Student: How does a binder grip a surface where lysines and arginines crowd around tyrosines and small nonpolar patches? That is the problem posed by this site on an integrase DNA-binding domain-containing protein from Pseudomonadota. The binder is a nanobody, and both chains are numbered sequentially.

Target: MLTDTAVRNAKPKDKPYKIADSGGLYLLVKSAGKYWRMDYRYADKRKTLAIGVYPTVTLTAARKKRDEARELLTKEVDPALAKAVNKQVKKHANENTFQAIALE

Starting nanobody: QVQLQESGGGSVQAGGSLRLSCVASGSIISDLDFDWYRQAPGKQRELVAGILIDGITYYGDFVKGRFTISRDNAKNTVYLQMDSLKPEDTAVYYCAALDDRYDEPAKVYWGHGTQVTVSS

The predicted pose of the binder on its target:
Amino acid sequence: MLTDTAVRNAKPKDKPYKIADSGGLYLLVKSAGKYWRMDYRYADKRKTLAIGVYPTVTLTAARKKRDEARELLTKEVDPALAKAVNKQVKKHANENTFQAIALE
Amino acid sequence: QVQLQESGGGSVQAGGSLRLSCVASGSIISDLDFDWYRQAPGKQRELVAGILIDGITYYGDFVKGRFTISRDNAKNTVYLQMDSLKPEDTAVYYCAALDDRYDEPAKVYWGHGTQVTVSS
Repeated sequence: MLTDTAVRNAKPKDKPYKIADSGGLYLLVKSAGKYWRMDYRYADKRKTLAIGVYPTVTLTAARKKRDEARELLTKEVDPALAKAVNKQVKKHANENTFQAIALE
Repeated sequence: QVQLQESGGGSVQAGGSLRLSCVASGSIISDLDFDWYRQAPGKQRELVAGILIDGITYYGDFVKGRFTISRDNAKNTVYLQMDSLKPEDTAVYYCAALDDRYDEPAKVYWGHGTQVTVSS
């Protein structure tokens, strides 16, 4: 289990490395930064969900996003696919929601 | 067992441009993080640019907006566009791929490097 102190004090090494929390959540430590990711399996494949960048995404926020992704997995929804769909909804809202509705 | 092949290096005059390519095989690039590194003779290898699986990019401080990393998933290729080149950019440039889905430490794959030479 990670602590806020461990996350803050994690320093780059010669090679990228991972520090595990739980539920597949880990901190990937690279020279360029620290990144929250989640290992999971979906449809018999190993996959990785990119959660966010420390410190913009805190340990508490990363755990919340992990729990949300795990909830989707219990419903047999790929959290990476759900993330992609959510991005498209935001894109349509920004571009022109009225135009999309008018085509109905 | 990812294999990386760089291309696009060569000689240019100061102020010129080059576009480096890194073609991956053995895995799809959307599963991998990519970095470009460079190493000049007698110097330590240094980070030039990187692109993560979610599209976040980062650059070494010396780049100062002159280089752009990108990827084309359909061609399984990562690019480094280098503009406003300076003699100080002369180095061997390496593509590196990180696959963190596997054991500790995460597997890092290296290309063989491509020479960039910038004349004043």

Tutor: Positive charges invite acidic partners, but burying a charge costs water contacts, so placement matters. All structures and outcomes here are computed, not measured. Each candidate mutates the binder and is compared with the best design so far.

Student: Binder L52, in CDR2, rests against target Y35. Should I expect L52→E to boost binding?

Tutor: No, expect a steep decline. No reliable complex is predicted, so there are no new contacts to inspect. A charge may be a poor substitute for leucine against that ring.

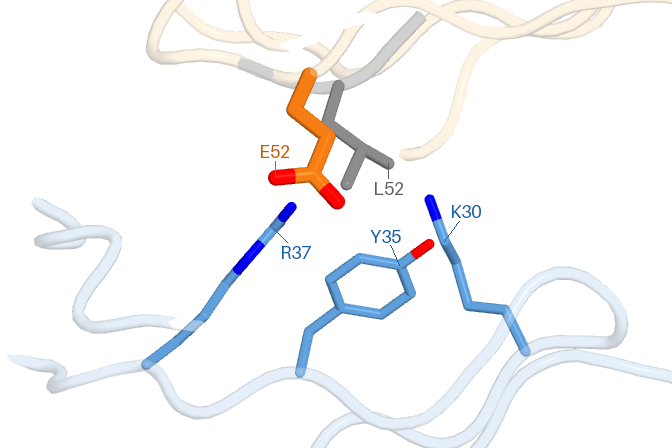
L52→E near target K30, Y35 and R37, with the old side chain gray, the new one orange and target residues blue. In every panel, a dashed line is a polar contact in that particular model; the text follows the consensus of the predictions, so the two can differ.

Student: Rate L52→Y, at that same contact with target Y35, as positive, negative or null for affinity.

Tutor: Strongly negative, most likely. Again the binder cannot be placed with confidence. Tyrosine may be too bulky here, so the starting design stays.

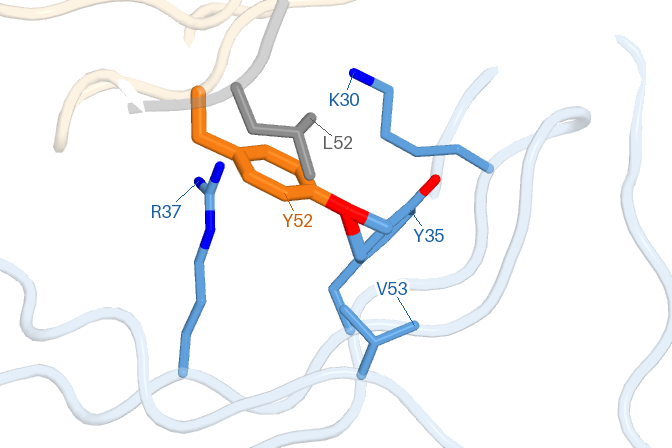
L52→Y beside target K30, Y35, R37 and V53.

Student: Binder A106, in CDR3, only grazes target P16. Does A106→P make the binder stick better?

Tutor: Yes, predicted binding improves, and the mutation is kept. Proline lies against target P16, Y17 and K18, while binder Y102 gains contact with target R46. The ring probably adds contact surface and steadies the loop.

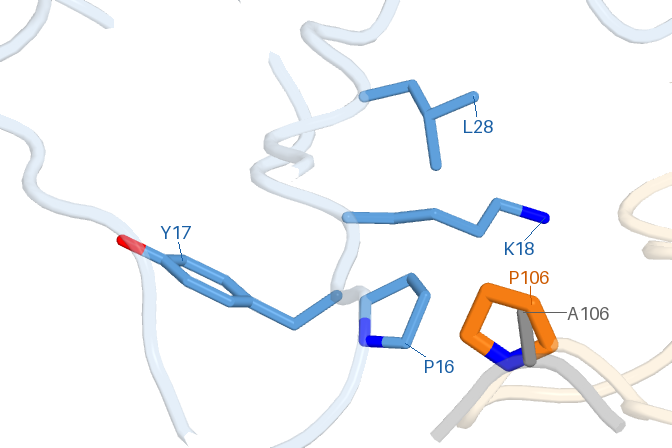
A106→P with target P16, Y17, K18 and L28.

Student: Binder I56 brushes target V53, and binder V108 touches target P16. Binder Y102 leans on target R46 and hydrogen-bonds through its backbone to target K18. Would I56→R/Y102→G/V108→E count as affinity maturation?

Tutor: Yes, predicted affinity rises, and all three carry forward. R56 settles against target V53, and E108 retains the target P16 contact. G102 gives up target R46 but bonds through its backbone to target D39 as well as K18, and binder E104 adds a backbone bond to K18. Glycine may let the loop sit closer, though no single mutation can take the credit.

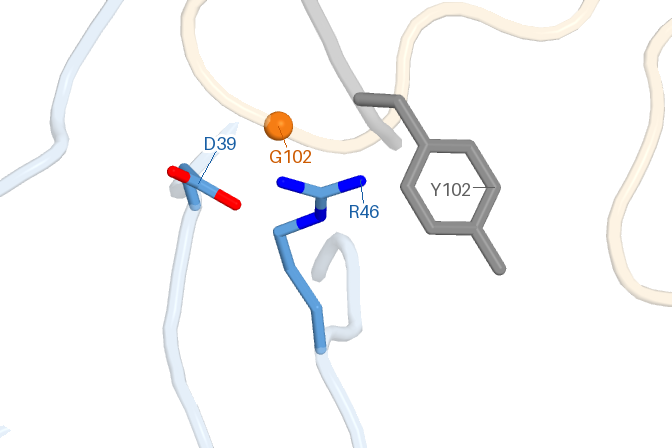
Y102→G with target D39 and R46.

Student: Binder D33, in CDR1, forms salt bridges with target K30 and R37. Should I expect D33→R to boost binding?

Tutor: No, expect a large decline, with no dependable binding pose. Arginine removes the acid and puts a positive charge beside positive target residues, which probably repel it.

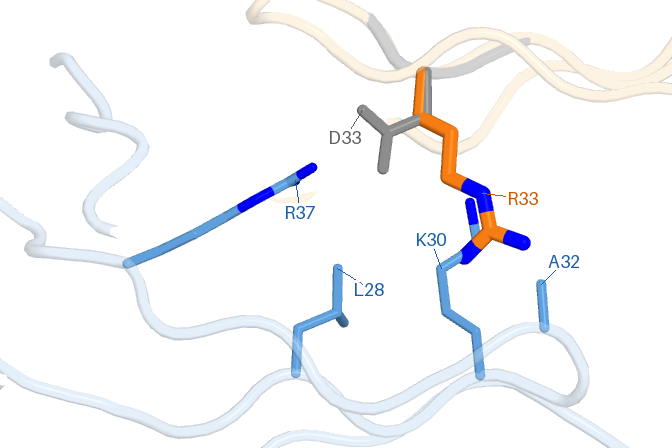
D33→R, overlaid on the earlier pose, near target L28, K30, A32 and R37.

Student: Binder D100 forms a salt bridge with target R37, hydrogen-bonds to target K18 and Y26, and touches target L28. Binder D103 skims target K18 and D39, and L52 still meets target Y35. How would you rate L52→I/D100→E/D103→S?

Tutor: Strongly negative, most likely. I52 keeps target Y35, and S103 gains a backbone bond to target K18. E100 keeps the salt bridge but loses target L28 and its backbone bond to Y26. Binder G102 and E104 lose their backbone bonds to target K18, and binder D35 loses a salt bridge to target K30, although E108 gains one to target K15. The longer acid may displace the loop, but the mutations cannot be separated.

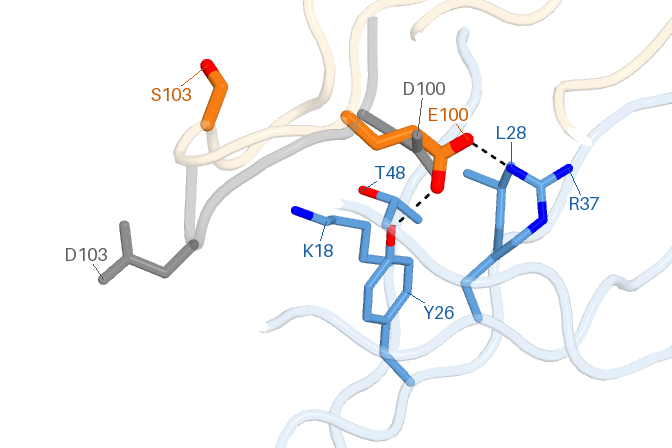
D100→E/D103→S with target K18, Y26, L28, R37 and T48.

Student: Binder D54 touches target A50, with L52 and D103 as before. Does L52→A/D54→E/D103→L make the binder stick better?

Tutor: No, predicted binding worsens. E54 gains a salt bridge to target R37, and L103 a backbone bond to target K18. But A52 scarcely reaches target Y35, binder I53 leaves target T48, and the bridge from binder D35 to target K30 goes. Lost packing may outweigh the gains, though the blame cannot be assigned.

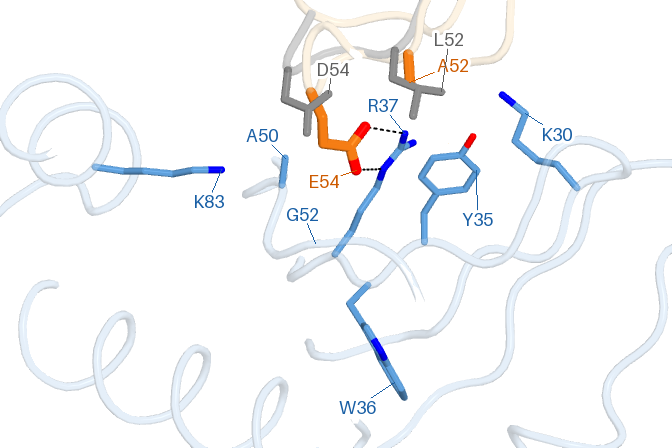
L52→A/D54→E with target K30, Y35, R37 and A50.

Student: Binder D100 still bridges to target R37 and contacts target K18, Y26 and L28. Would D100→S be an affinity-maturing change?

Tutor: Yes, it is predicted to mature affinity and becomes the best design so far. Serine swaps the salt bridge for a hydrogen bond to R37 and keeps the other partners. Binder D31 and R101 gain hydrogen bonds to the backbone of target T48 and R46, respectively, and binder E104 meets target Y17. Some contacts go, including binder D35's bridge to target K30 and E108's touch on target P16. A small hydroxyl may fit this spot with less cost in shed water.

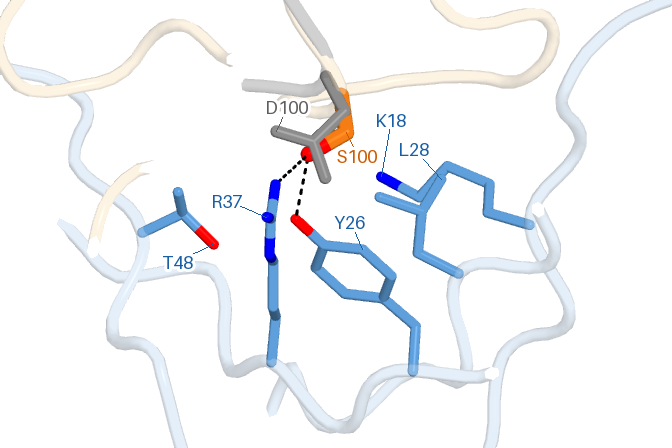
D100→S with target K18, Y26, L28, R37 and T48.

Student: In this updated design, binder L52 still rests on target Y35. Should I expect L52→E to boost binding now?

Tutor: No, expect a decline. This time a pose is predicted, with E52 touching target Y35 and bridging to target R37, and binder D54 bridging to target K83. However, binder D33 loses its bridge to target K30, and binder D31 its bond to target T48. The added acid may disturb a charge network that was already well arranged.

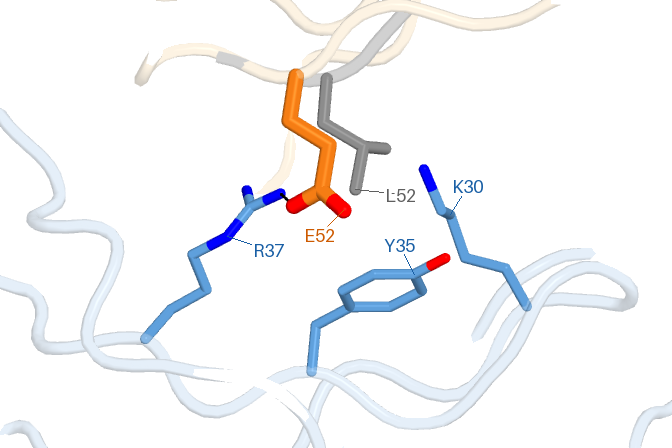
L52→E with target K30, Y35 and R37.

Student: Binder I53 sits against target R37, T48 and A50, and binder D54 against A50. Binder R101 runs along target R46, K47 and T48, bonding to the R46 backbone. What is your rating of I53→V/D54→V/R101→N?

Tutor: Strongly negative, most likely, and no trustworthy pose emerges. Shortening positions 53 and 101 could strip contact from the same target strand, but any of the mutations might be responsible.

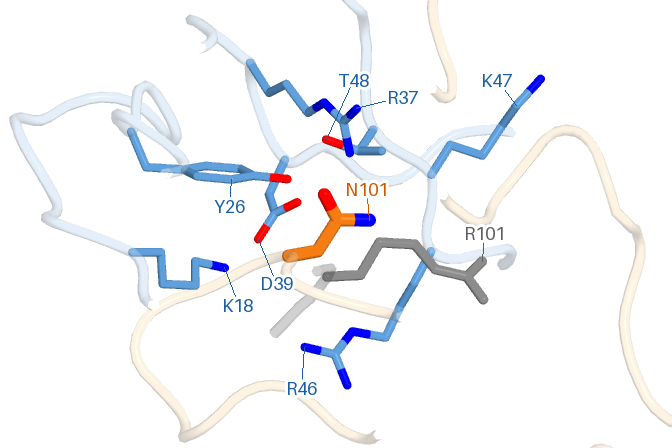
R101→N, overlaid on the earlier pose, near target R46, K47 and T48.

Student: Binder D33 still pairs with target K30 and R37. Does D33→T make the binder stick better?

Tutor: No, predicted binding is far worse, and the placement becomes uncertain. Since a neutral residue fares badly too, the acid itself seems to matter.

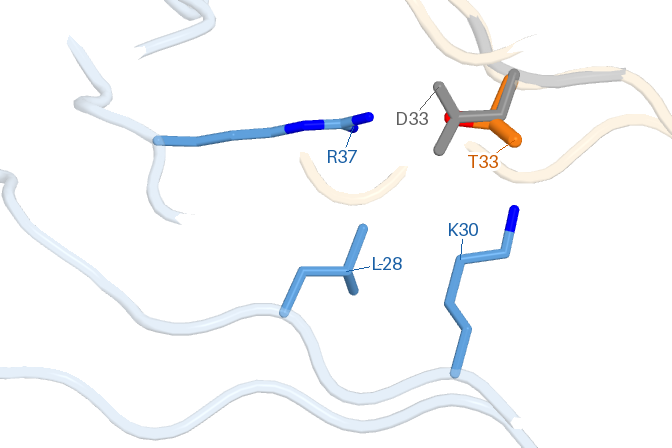
D33→T, overlaid on the earlier pose, near target L28, K30 and R37.

Student: Would I53→Y, at the binder's contact with target R37, T48 and A50, count as affinity maturation?

Tutor: No, predicted affinity erodes sharply. Tyrosine keeps those partners and adds hydrogen bonds to the T48 and A50 backbone, and binder D35 regains target K30. Yet binder D31 loses its bond to target T48, and binder E104 loses target Y17 and its bond to K18. The larger ring may gain locally while shifting the other loops.

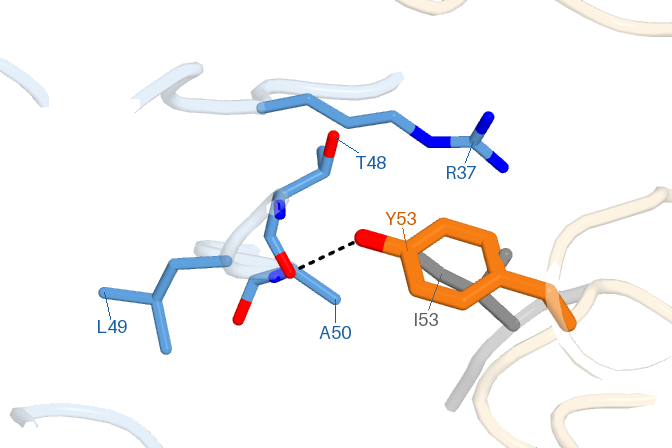
I53→Y with target R37, T48, L49 and A50.

Student: Binder G102 makes backbone hydrogen bonds to target K18 and D39. Should I expect G102→L to boost binding?

Tutor: No, expect a large decline. The D39 bond disappears, binder R101 loses its R46 bond and K47 contact on the target, and binder D31 loses its bond to target T48. A side chain here probably keeps the loop from lying close.

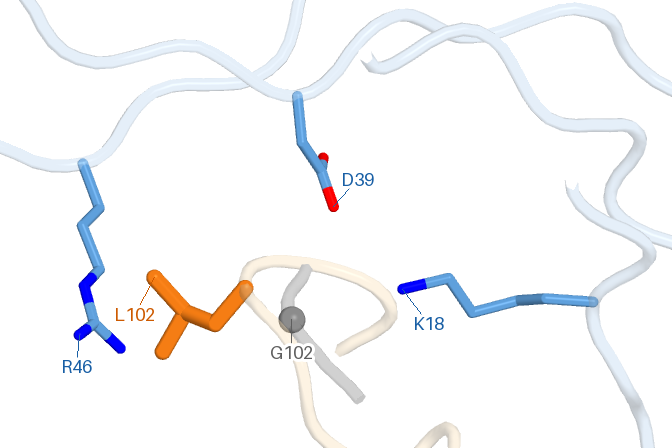
G102→L with target K18, D39 and R46.

Student: Back at binder I53, against target R37, T48 and A50, is I53→P positive, negative or null?

Tutor: Negative, most likely. Proline reaches only R37, and binder E104 comes away from target Y17 and K18. Isoleucine seems to fill this patch, which proline underfills and tyrosine crowds.

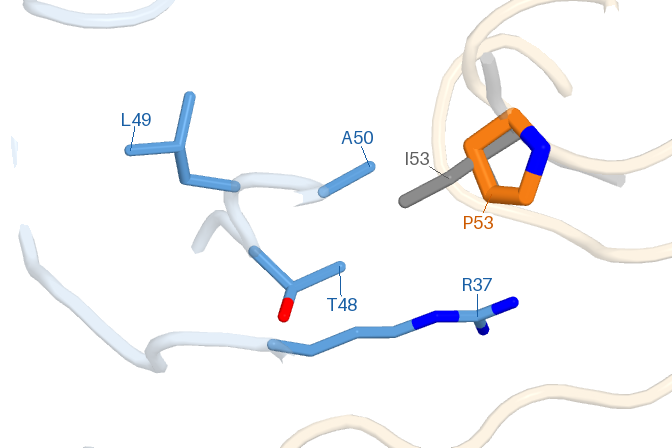
I53→P with target R37, T48, L49 and A50.

Student: Binder S100 uses its side chain to hydrogen-bond to target Y26 and R37, and touches target L28. Does S100→G make the binder stick better?

Tutor: No, predicted binding worsens. Only its backbone bonds to target K18 and Y26 survive. Serine's advantage therefore seems to involve its hydroxyl as well as its small size.

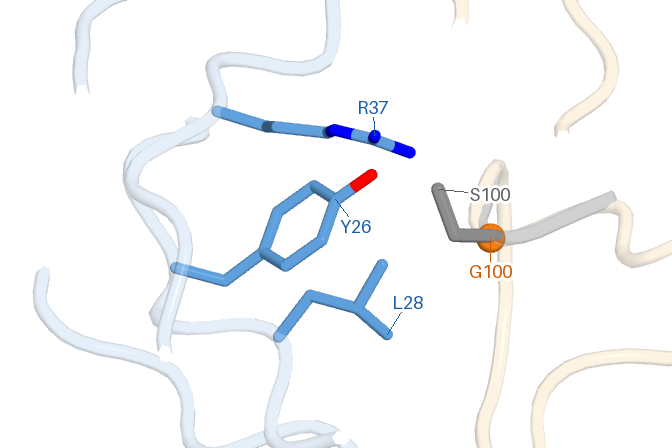
S100→G with target Y26, L28 and R37.

Student: Binder D31 touches target K47 and bonds to the T48 backbone. Binder L52 meets target Y35, and binder Y58 bonds to target K30 and touches A32. Would D31→N/L52→Y/Y58→L mature affinity?

Tutor: No, predicted affinity falls steeply, without a credible pose. L52→Y was damaging alone in the starting design and may suffice here, so this says little about the other mutations.

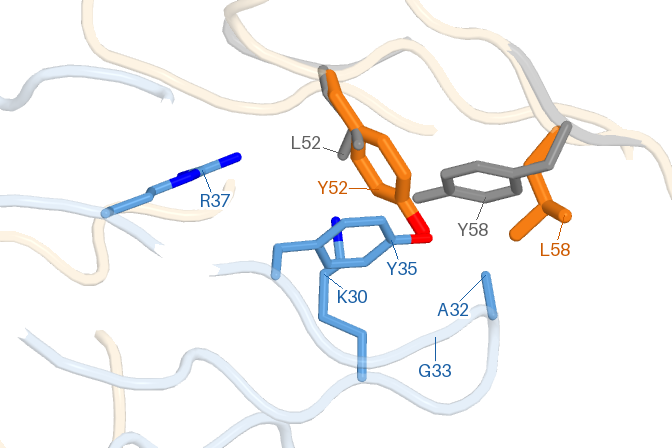
L52→Y/Y58→L, overlaid on the earlier pose, near target K30, A32, Y35 and R37.

Student: Binder D35 now makes only glancing contact with target K30. Should I expect D35→Q to boost binding?

Tutor: No, expect a large decline, with no reliable placement. So faint a contact does not explain it. The acid may help offset the target's positive charge or support the binder's own shape.

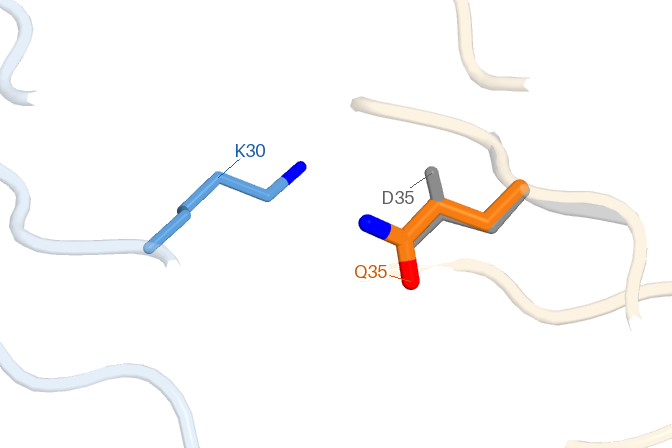
D35→Q, overlaid on the earlier pose, near target K30.

Student: Binder G102 still bonds through its backbone to target K18 and D39. How would you rate G102→A?

Tutor: Negative, most likely. The D39 bond goes, as does binder D31's bond to target T48. Even a methyl group appears to hinder the loop, though less than leucine does.

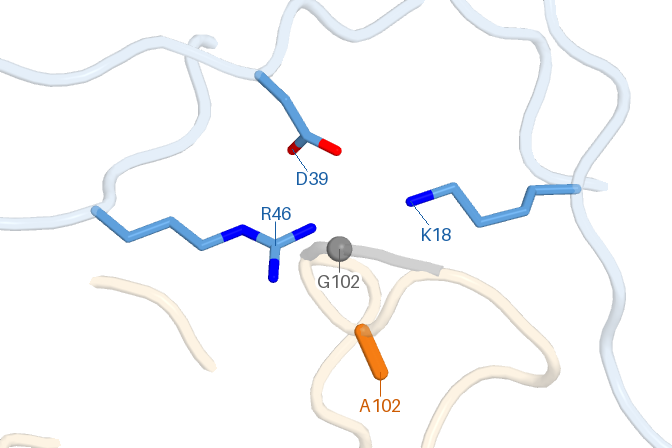
G102→A with target K18, D39 and R46.

Student: Which design is best overall?

Tutor: The one carrying I56→R/D100→S/Y102→G/A106→P/V108→E. It is predicted to bind far better than the start, with a confidently modelled interface.

Final nanobody: QVQLQESGGGSVQAGGSLRLSCVASGSIISDLDFDWYRQAPGKQRELVAGILIDGRTYYGDFVKGRFTISRDNAKNTVYLQMDSLKPEDTAVYYCAALDSRGDEPPKEYWGHGTQVTVSS

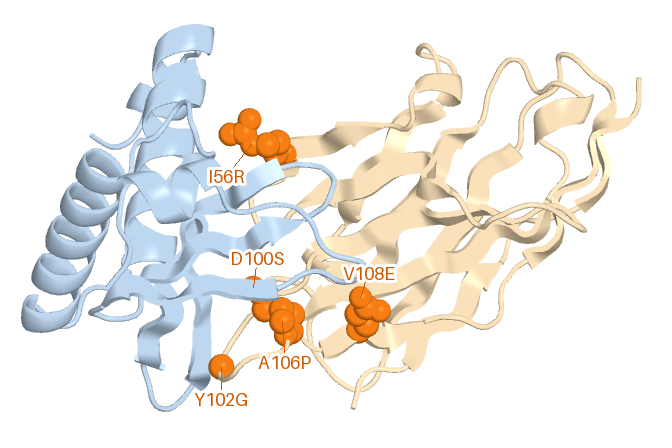
The final complex, with the target pale blue, the binder pale orange and side chains that differ from the start as orange spheres.

Student: So what does this target want from a binder?

Tutor: The predictions favor an acid at binder 33, facing target K30 and R37, with aspartate retained at binder 35. They favor medium aliphatic side chains in CDR2: leucine at 52 against target Y35, and isoleucine at 53 across target R37, T48 and A50.

In CDR3 they favor a small hydroxyl at 100 between target Y26 and R37, glycine at 102 near target K18 and D39, and proline at 106 against target P16, Y17 and K18. Binder D31, Y58, L98, R101 and E104 also carry the modelled interface, though none was changed alone.

They disfavor removing the acids at binder 33 or 35, putting a charge at 52, placing tyrosine at 52 or 53, and replacing glycine at 102 with alanine or leucine. Even on this positive surface, an extra salt bridge or hydrogen bond is not predicted to pay when it unsettles the surrounding fit.